Side chains at the interface of a minibinder against Arabidopsis ABCG3

The starting design is a helical minibinder of 87 residues: SPEDDIELQRKIIRLTRELFRALLLAKQGDPEEALRKIEDLEREIEELEDKIGKYSPLRAKYLREEVEKLREKIEYIRKIIEELLRE

Its target is ABC transporter G family member 3 (ABCG3) from Arabidopsis thaliana, represented by this sequence: IAWKDLTVTMKGKRKYSDKVVKSSNGYAFPGTMTVIMGPAKSGKSTLLRALAGRLPPSAKMYGEVFVNGSKSHMPYGSYGFVERETQLIGSLTVREFLYYSALLQLPGFLFQKRSVVEDAIQAMSLSDYANKLIGGHCYMKGLRSGERRRVSIARELVMRPHILFIDEPLYHLDSVSALLMMVTLKKLASMGCTLVFTIYQSSTEVFGLFDRICLLSNGNTLFFGETLACLQHFSNAGFPCPI

Modelled complex:
Amino acid sequence: IAWKDLTVTMKGKRKYSDKVVKSSNGYAFPGTMTVIMGPAKSGKSTLLRALAGRLPPSAKMYGEVFVNGSKSHMPYGSYGFVERETQLIGSLTVREFLYYSALLQLPGFLFQKRSVVEDAIQAMSLSDYANKLIGGHCYMKGLRSGERRRVSIARELVMRPHILFIDEPLYHLDSVSALLMMVTLKKLASMGCTLVFTIYQSSTEVFGLFDRICLLSNGNTLFFGETLACLQHFSNAGFPCPI
Amino acid sequence: SPEDDIELQRKIIRLTRELFRALLLAKQGDPEEALRKIEDLEREIEELEDKIGKYSPLRAKYLREEVEKLREKIEYIRKIIEELLRE
């Protein structure tokens, strides 16, 4: 996927359109992790949604998005989108929840639906939790935030997407859970899924796992390129990356 | 009481699982029996709502929200089953 001169405006309260993303350019190669980084209100979630074709009705997109060199929209079912906060069904086990998703969205025989569910469980390192209740209701013990986040991603994997967009995969995760998530996503990308996701901030260890970085500030793309080139760029300018 | 809340939560869990079992039954070729199970679920939900009405206003609000989410899922799945019955 690639984008060129991508600008997104939002309807303001006073009928003025605010530019949330300003002439952004970038790309993500198949099977890689491309990260959109920036502070709050940098435009990172808006850029992610623009690339996925998930902009709200109040937004307008200008510029071009290319998939495999074509301006065509991604076919339904060829991509997944994981919201920042995802509603899970706490009354189901992990396996049941993923199976229900498969039953509603996939054609084919019932044993084939079980196969995609087991693949998603394995891909997101959920084998030890597969028969546990998701939970999160009063008086019912459930999954911790890291496992819940991996379940929300696994639900999108049931469709076997080529490209997966994730809004803040590390949202509300502690440092150990965040590292596990990034290691898991790195493995997922190495198996052929193209990942594009947003991150508010990252540790040095997490930063090293990214293949490409898009740095945003106030809608402007400050840097786009490989992770190593990002370190060299800021070092040459006298601004070391945060530790 | 906390014990009553646990019983109501367990009932919501059971009803949710029975809903998905009905969906599976319909996909396995018996949508008529699946619809009967949906109708039973709807009756049990009415009973659950009556019990929730005896709770404090704040706690009743949270339980009503959970039951409403379940009703929405039942309605969605009932439509799927009814489409299977037409074919």

All structures here are predicted, and every change in binding is computed from them rather than measured.

The binder meets the target with helices 1 and 3. Along helix 1, Asp5, Gln9, Ile13 and Thr16 lie against target loops carrying Ser91, Leu92, His137, Tyr139 and Met140. Binder Arg17 forms a salt bridge with target Glu96, while binder Phe20 and Leu23 cover a helical patch made of target Tyr100, Leu103 and Leu104. From helix 3, Glu66 hydrogen bonds to target His137, and Lys73 rests against target Ile89. Each mutant is built on and compared with the reference, meaning the best design so far.

1. Mutating binder lysine 73 to valine leaves the ranking about the same. The short valine has no lasting contact with the target, which suggests that the lysine's contact with target Ile89 contributes little. The starting design remains the reference.

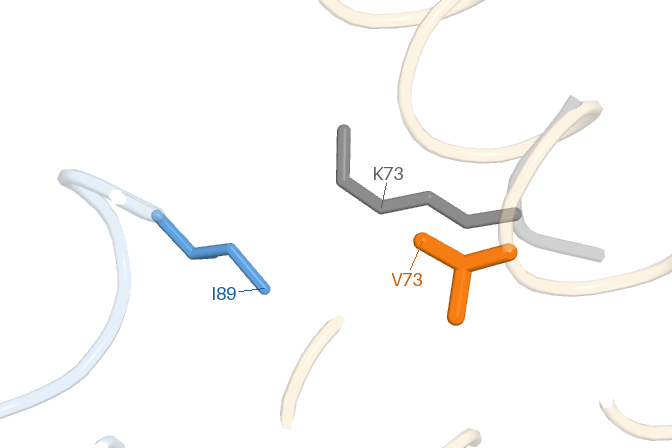
Lysine 73 to valine beside target Ile89, with the old side chain in gray, the new one in orange and the target in blue. These views use one predicted model apiece and draw its polar contacts as dashes; a bond that most other predictions lack is treated as absent in the text.

2. Changing lysine 73 to tyrosine also makes little difference to predicted binding, and is not kept. The ring lies against target Ile89, as the lysine does, and finds no additional partner.

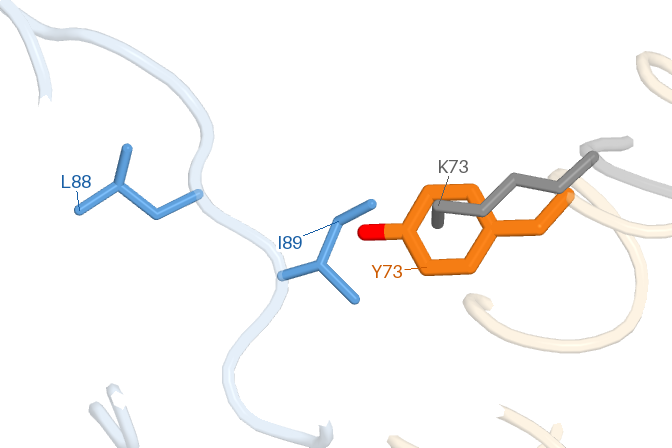
Lysine 73 to tyrosine, with target Leu88 and Ile89.

3. The mutant with proline 2 to tryptophan ranks lower and is set aside. The proline, at the start of helix 1, has no consistent target contact, and the mutant cannot be placed reliably on the target, so contacts do not explain the loss.

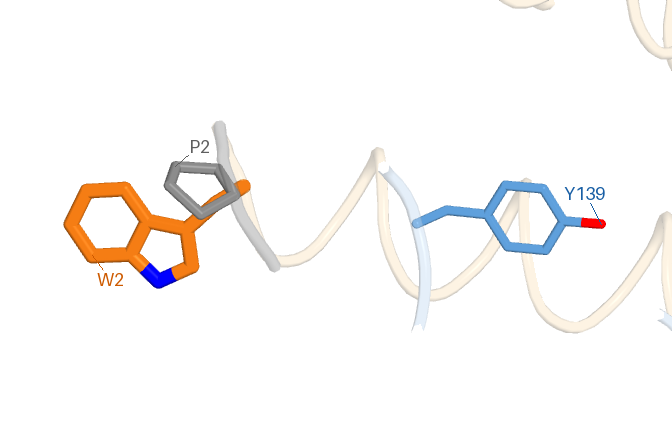
Proline 2 to tryptophan, with target Tyr139.

4. With lysine 73 to tryptophan, the binder is predicted to bind more tightly, and this mutant becomes the reference. The indole keeps the contact with target Ile89 and extends to target Leu104. Spanning these two aliphatic side chains with a broad nonpolar surface is the likely benefit, since lysine, valine and tyrosine all fail to do so.

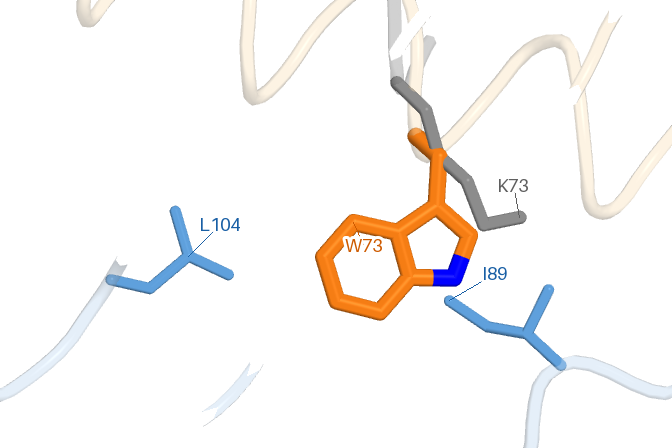
Lysine 73 to tryptophan, with target Ile89 and Leu104.

5. Combining aspartate 5 to phenylalanine with tyrosine 62 to methionine gives a mutant that ranks about level with the reference. In the reference, binder Asp5 only grazes target Tyr139, and phenylalanine finds no regular partner. On helix 3, Tyr62 lies against target His137, Cys138 and Tyr139, whereas methionine retains only Cys138. The separate effects are unknown, and neither mutation is kept.

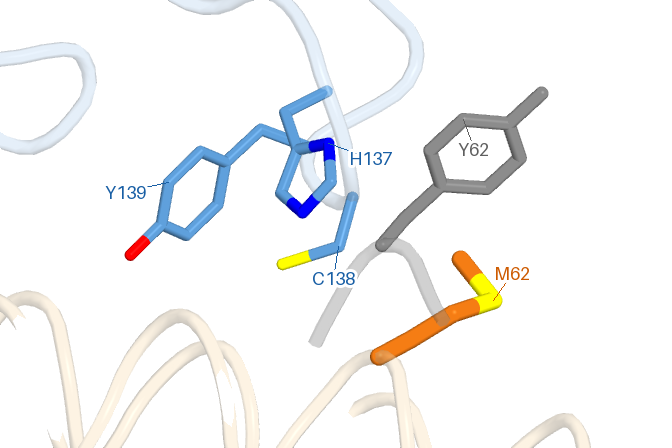
Tyrosine 62 to methionine, with target His137, Cys138 and Tyr139.

6. Together, aspartate 5 to tyrosine and threonine 16 to leucine are expected to hurt binding severely, so the reference stands. Binder Thr16, midway along helix 1, hydrogen bonds to target Ser91 and nestles against it and Leu92. Leucine has no hydroxyl to offer, which might matter, but the mutant's placement is too uncertain to interpret and neither mutation can be blamed alone.

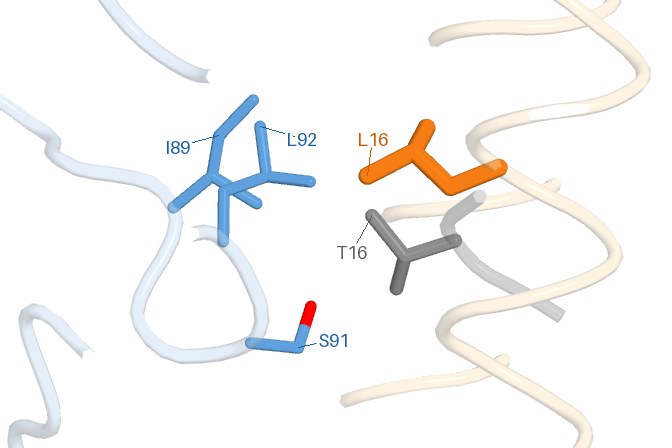
Threonine 16 to leucine, with target Ile89, Ser91 and Leu92.

7. The mutant carrying aspartate 5 to leucine and isoleucine 6 to glutamine ranks higher and becomes the reference. Binder Leu5 settles against target Tyr139, and Gln6 brushes the same residue, whereas the isoleucine has no regular contact. From helix 3, Arg59 adds a backbone hydrogen bond to that tyrosine, and Leu63 also meets it. Leucine plausibly suits the aromatic ring better than a carboxylate does, though the credit belongs to the pair.

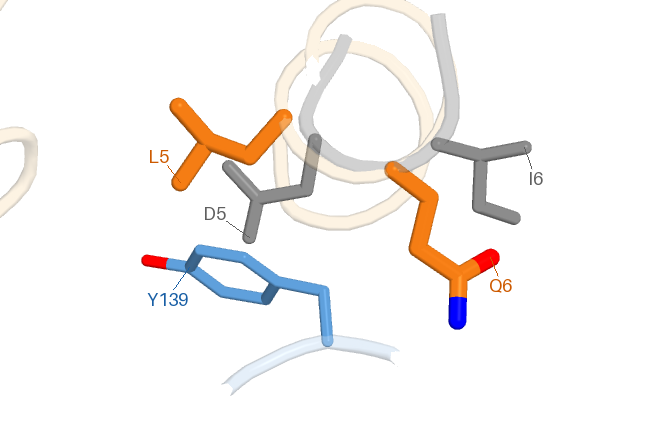
Aspartate 5 to leucine and isoleucine 6 to glutamine, with target Tyr139.

8. Mutating glutamine 9 to threonine is expected neither to help nor to hurt. This smaller helix 1 residue keeps the contacts with target Tyr139 and Met140 but no longer reaches His137. The reference retains glutamine.

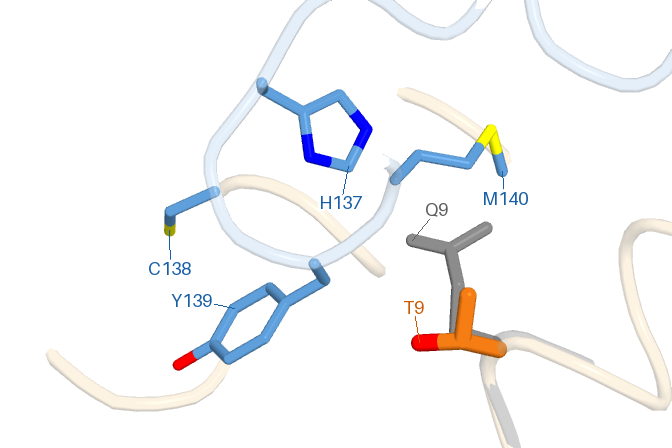
Glutamine 9 to threonine, with target His137, Cys138, Tyr139 and Met140.

9. With threonine 16 to tyrosine, the ranking hardly moves and the reference is unchanged. The ring keeps the contact with target Ser91 and adds Ile89, while binder Glu66 loses its hydrogen bond to target His137. Gains and losses may cancel, but position 16 appears to have room for a larger side chain.

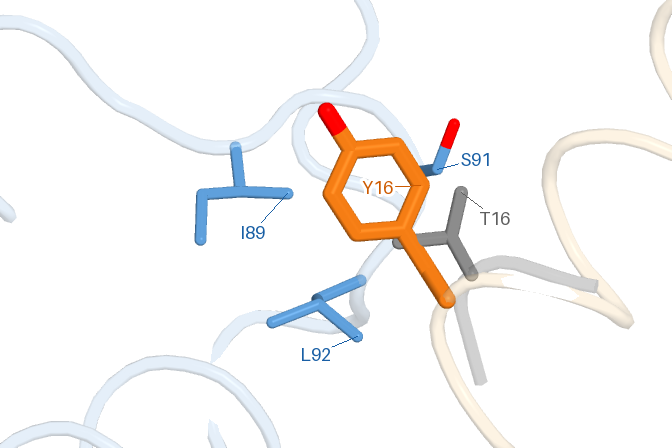
Threonine 16 to tyrosine, with target Ile89, Ser91 and Leu92.

10. Changing glutamine 9 to alanine is expected to help, and gives the new reference. Like threonine, alanine touches target Tyr139 and Met140 and gives up His137, so leaving the histidine cannot alone explain the gain. The lone methyl group may let helix 1 sit more snugly. Binder Gln6 now hydrogen bonds to the backbone of target Tyr139, and binder Ile12 and Thr16 gain contacts with target Met140 and Leu92, respectively, although binder Arg59 loses its hydrogen bond.

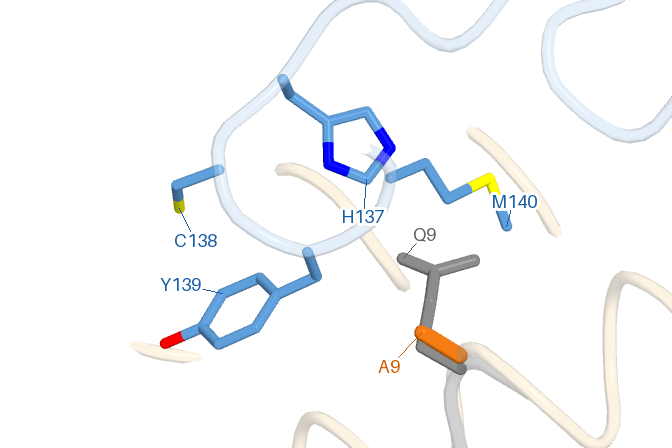
Glutamine 9 to alanine, with target His137, Cys138, Tyr139 and Met140.

11. The mutant with glutamate 66 to tryptophan is predicted to bind far more weakly and is dropped. Both side chains hydrogen bond to target His137 and lie against it and Met140, so the local contacts do not explain the result. On helix 1, however, Gln6 and Ala9 lose their hold on target Tyr139. The bulky indole may disturb how this loop fits against the two helices.

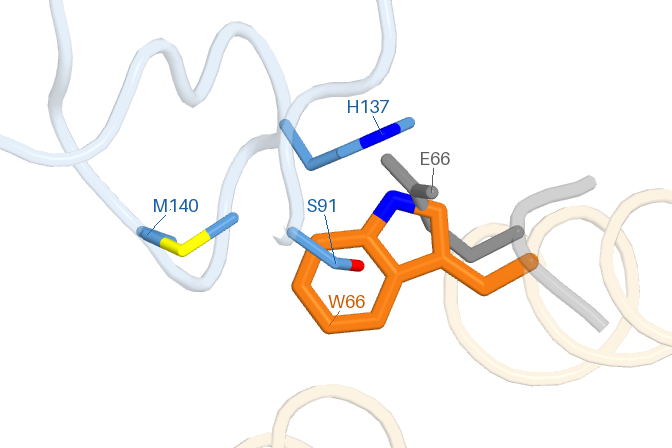
Glutamate 66 to tryptophan, with target Ser91, His137 and Met140.

12. Mutating proline 2 to phenylalanine leaves predicted binding about the same, and proline stays. The ring rests on target Cys138 and Tyr139, where proline only skims the tyrosine. Binder Gln6 meanwhile loses its hydrogen bond and packing with that tyrosine, so one interaction may simply replace another.

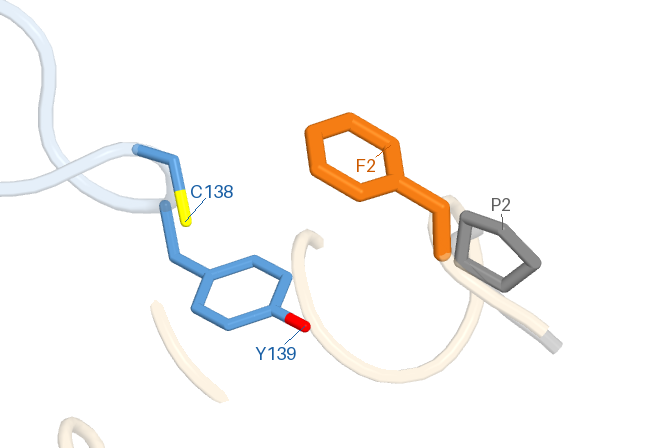
Proline 2 to phenylalanine, with target Cys138 and Tyr139.

13. With isoleucine 13 to serine, the design ranks far lower, and the reference holds. The isoleucine reaches from helix 1 to target Ser91, Leu133 and Met140. Serine hydrogen bonds to the backbone of Ser91 but loses both nonpolar partners, and binder Ala9 also parts from target Tyr139 and Met140. The new polar bond apparently cannot make up for the lost hydrophobic packing.

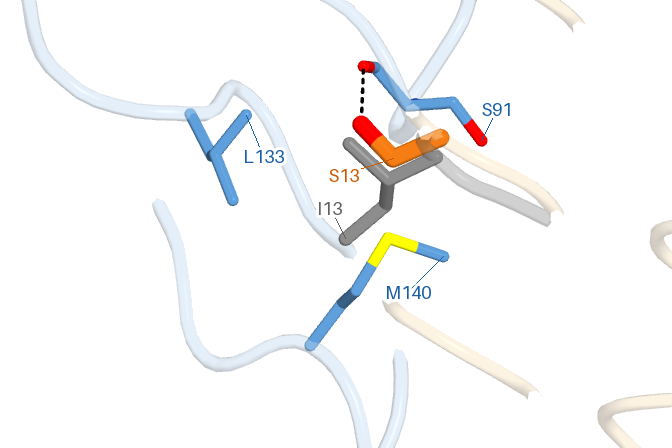
Isoleucine 13 to serine, with target Ser91, Leu133 and Met140.

14. Changing phenylalanine 20 to tryptophan produces no clear change in rank and is not carried forward. Either ring, projecting from helix 1, covers target Ile89, Leu92 and Tyr100. Tryptophan also reaches target Leu104, but binder Leu23 and Lys27 lose their packing against target Leu103, perhaps offsetting the gain.

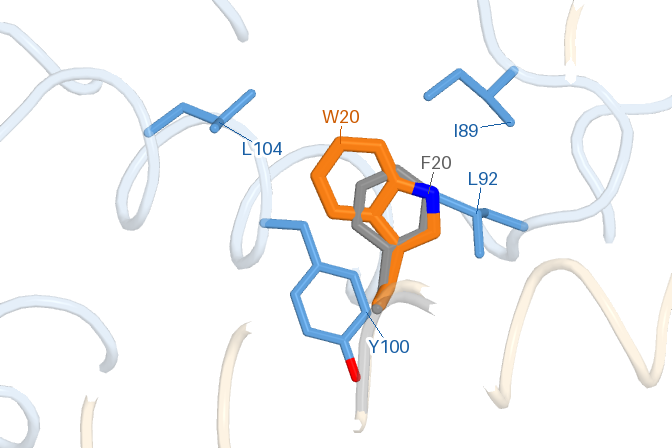
Phenylalanine 20 to tryptophan, with target Ile89, Leu92, Tyr100 and Leu104.

The best design overall is mutant 10, which carries aspartate 5 to leucine, isoleucine 6 to glutamine, glutamine 9 to alanine and lysine 73 to tryptophan. It ranks far higher than the start, and its interface is predicted with moderate confidence.

Its sequence is: SPEDLQELARKIIRLTRELFRALLLAKQGDPEEALRKIEDLEREIEELEDKIGKYSPLRAKYLREEVEKLREWIEYIRKIIEELLRE

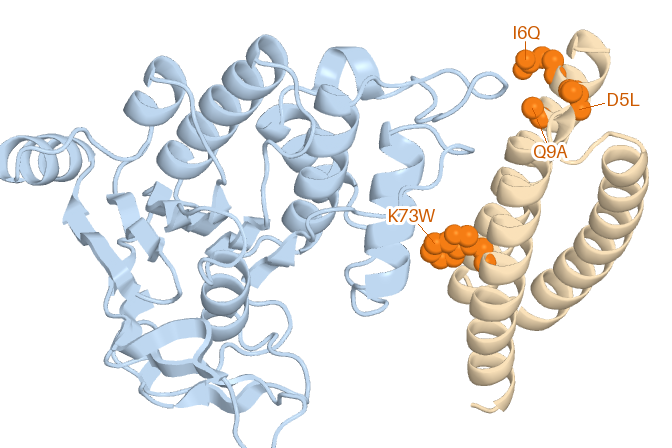
The final complex, with the target in pale blue, the binder in pale orange and the side chains that differ from the start as orange spheres.

Against this target, the predictions favor largely nonpolar packing in two regions. At the target loop bearing Tyr139 and Met140, they favor binder Leu5 and Gln6 as a pair, a small alanine at position 9 and a hydrophobic isoleucine at 13. At the target surface formed by Ile89, Leu92, Tyr100 and Leu104, they favor a binder tryptophan at 73 and accept either phenylalanine or tryptophan at 20. The modelled polar links include binder Glu66 with target His137, and binder Arg17, which no mutant tests, with target Glu96.

The predictions argue against serine at binder position 13, tryptophan at 2 or 66, and tyrosine at 5 combined with leucine at 16. Larger rings at 2, 16 and 20 can add contacts without improving predicted binding, so a new contact is best judged alongside what the rest of the interface gives up.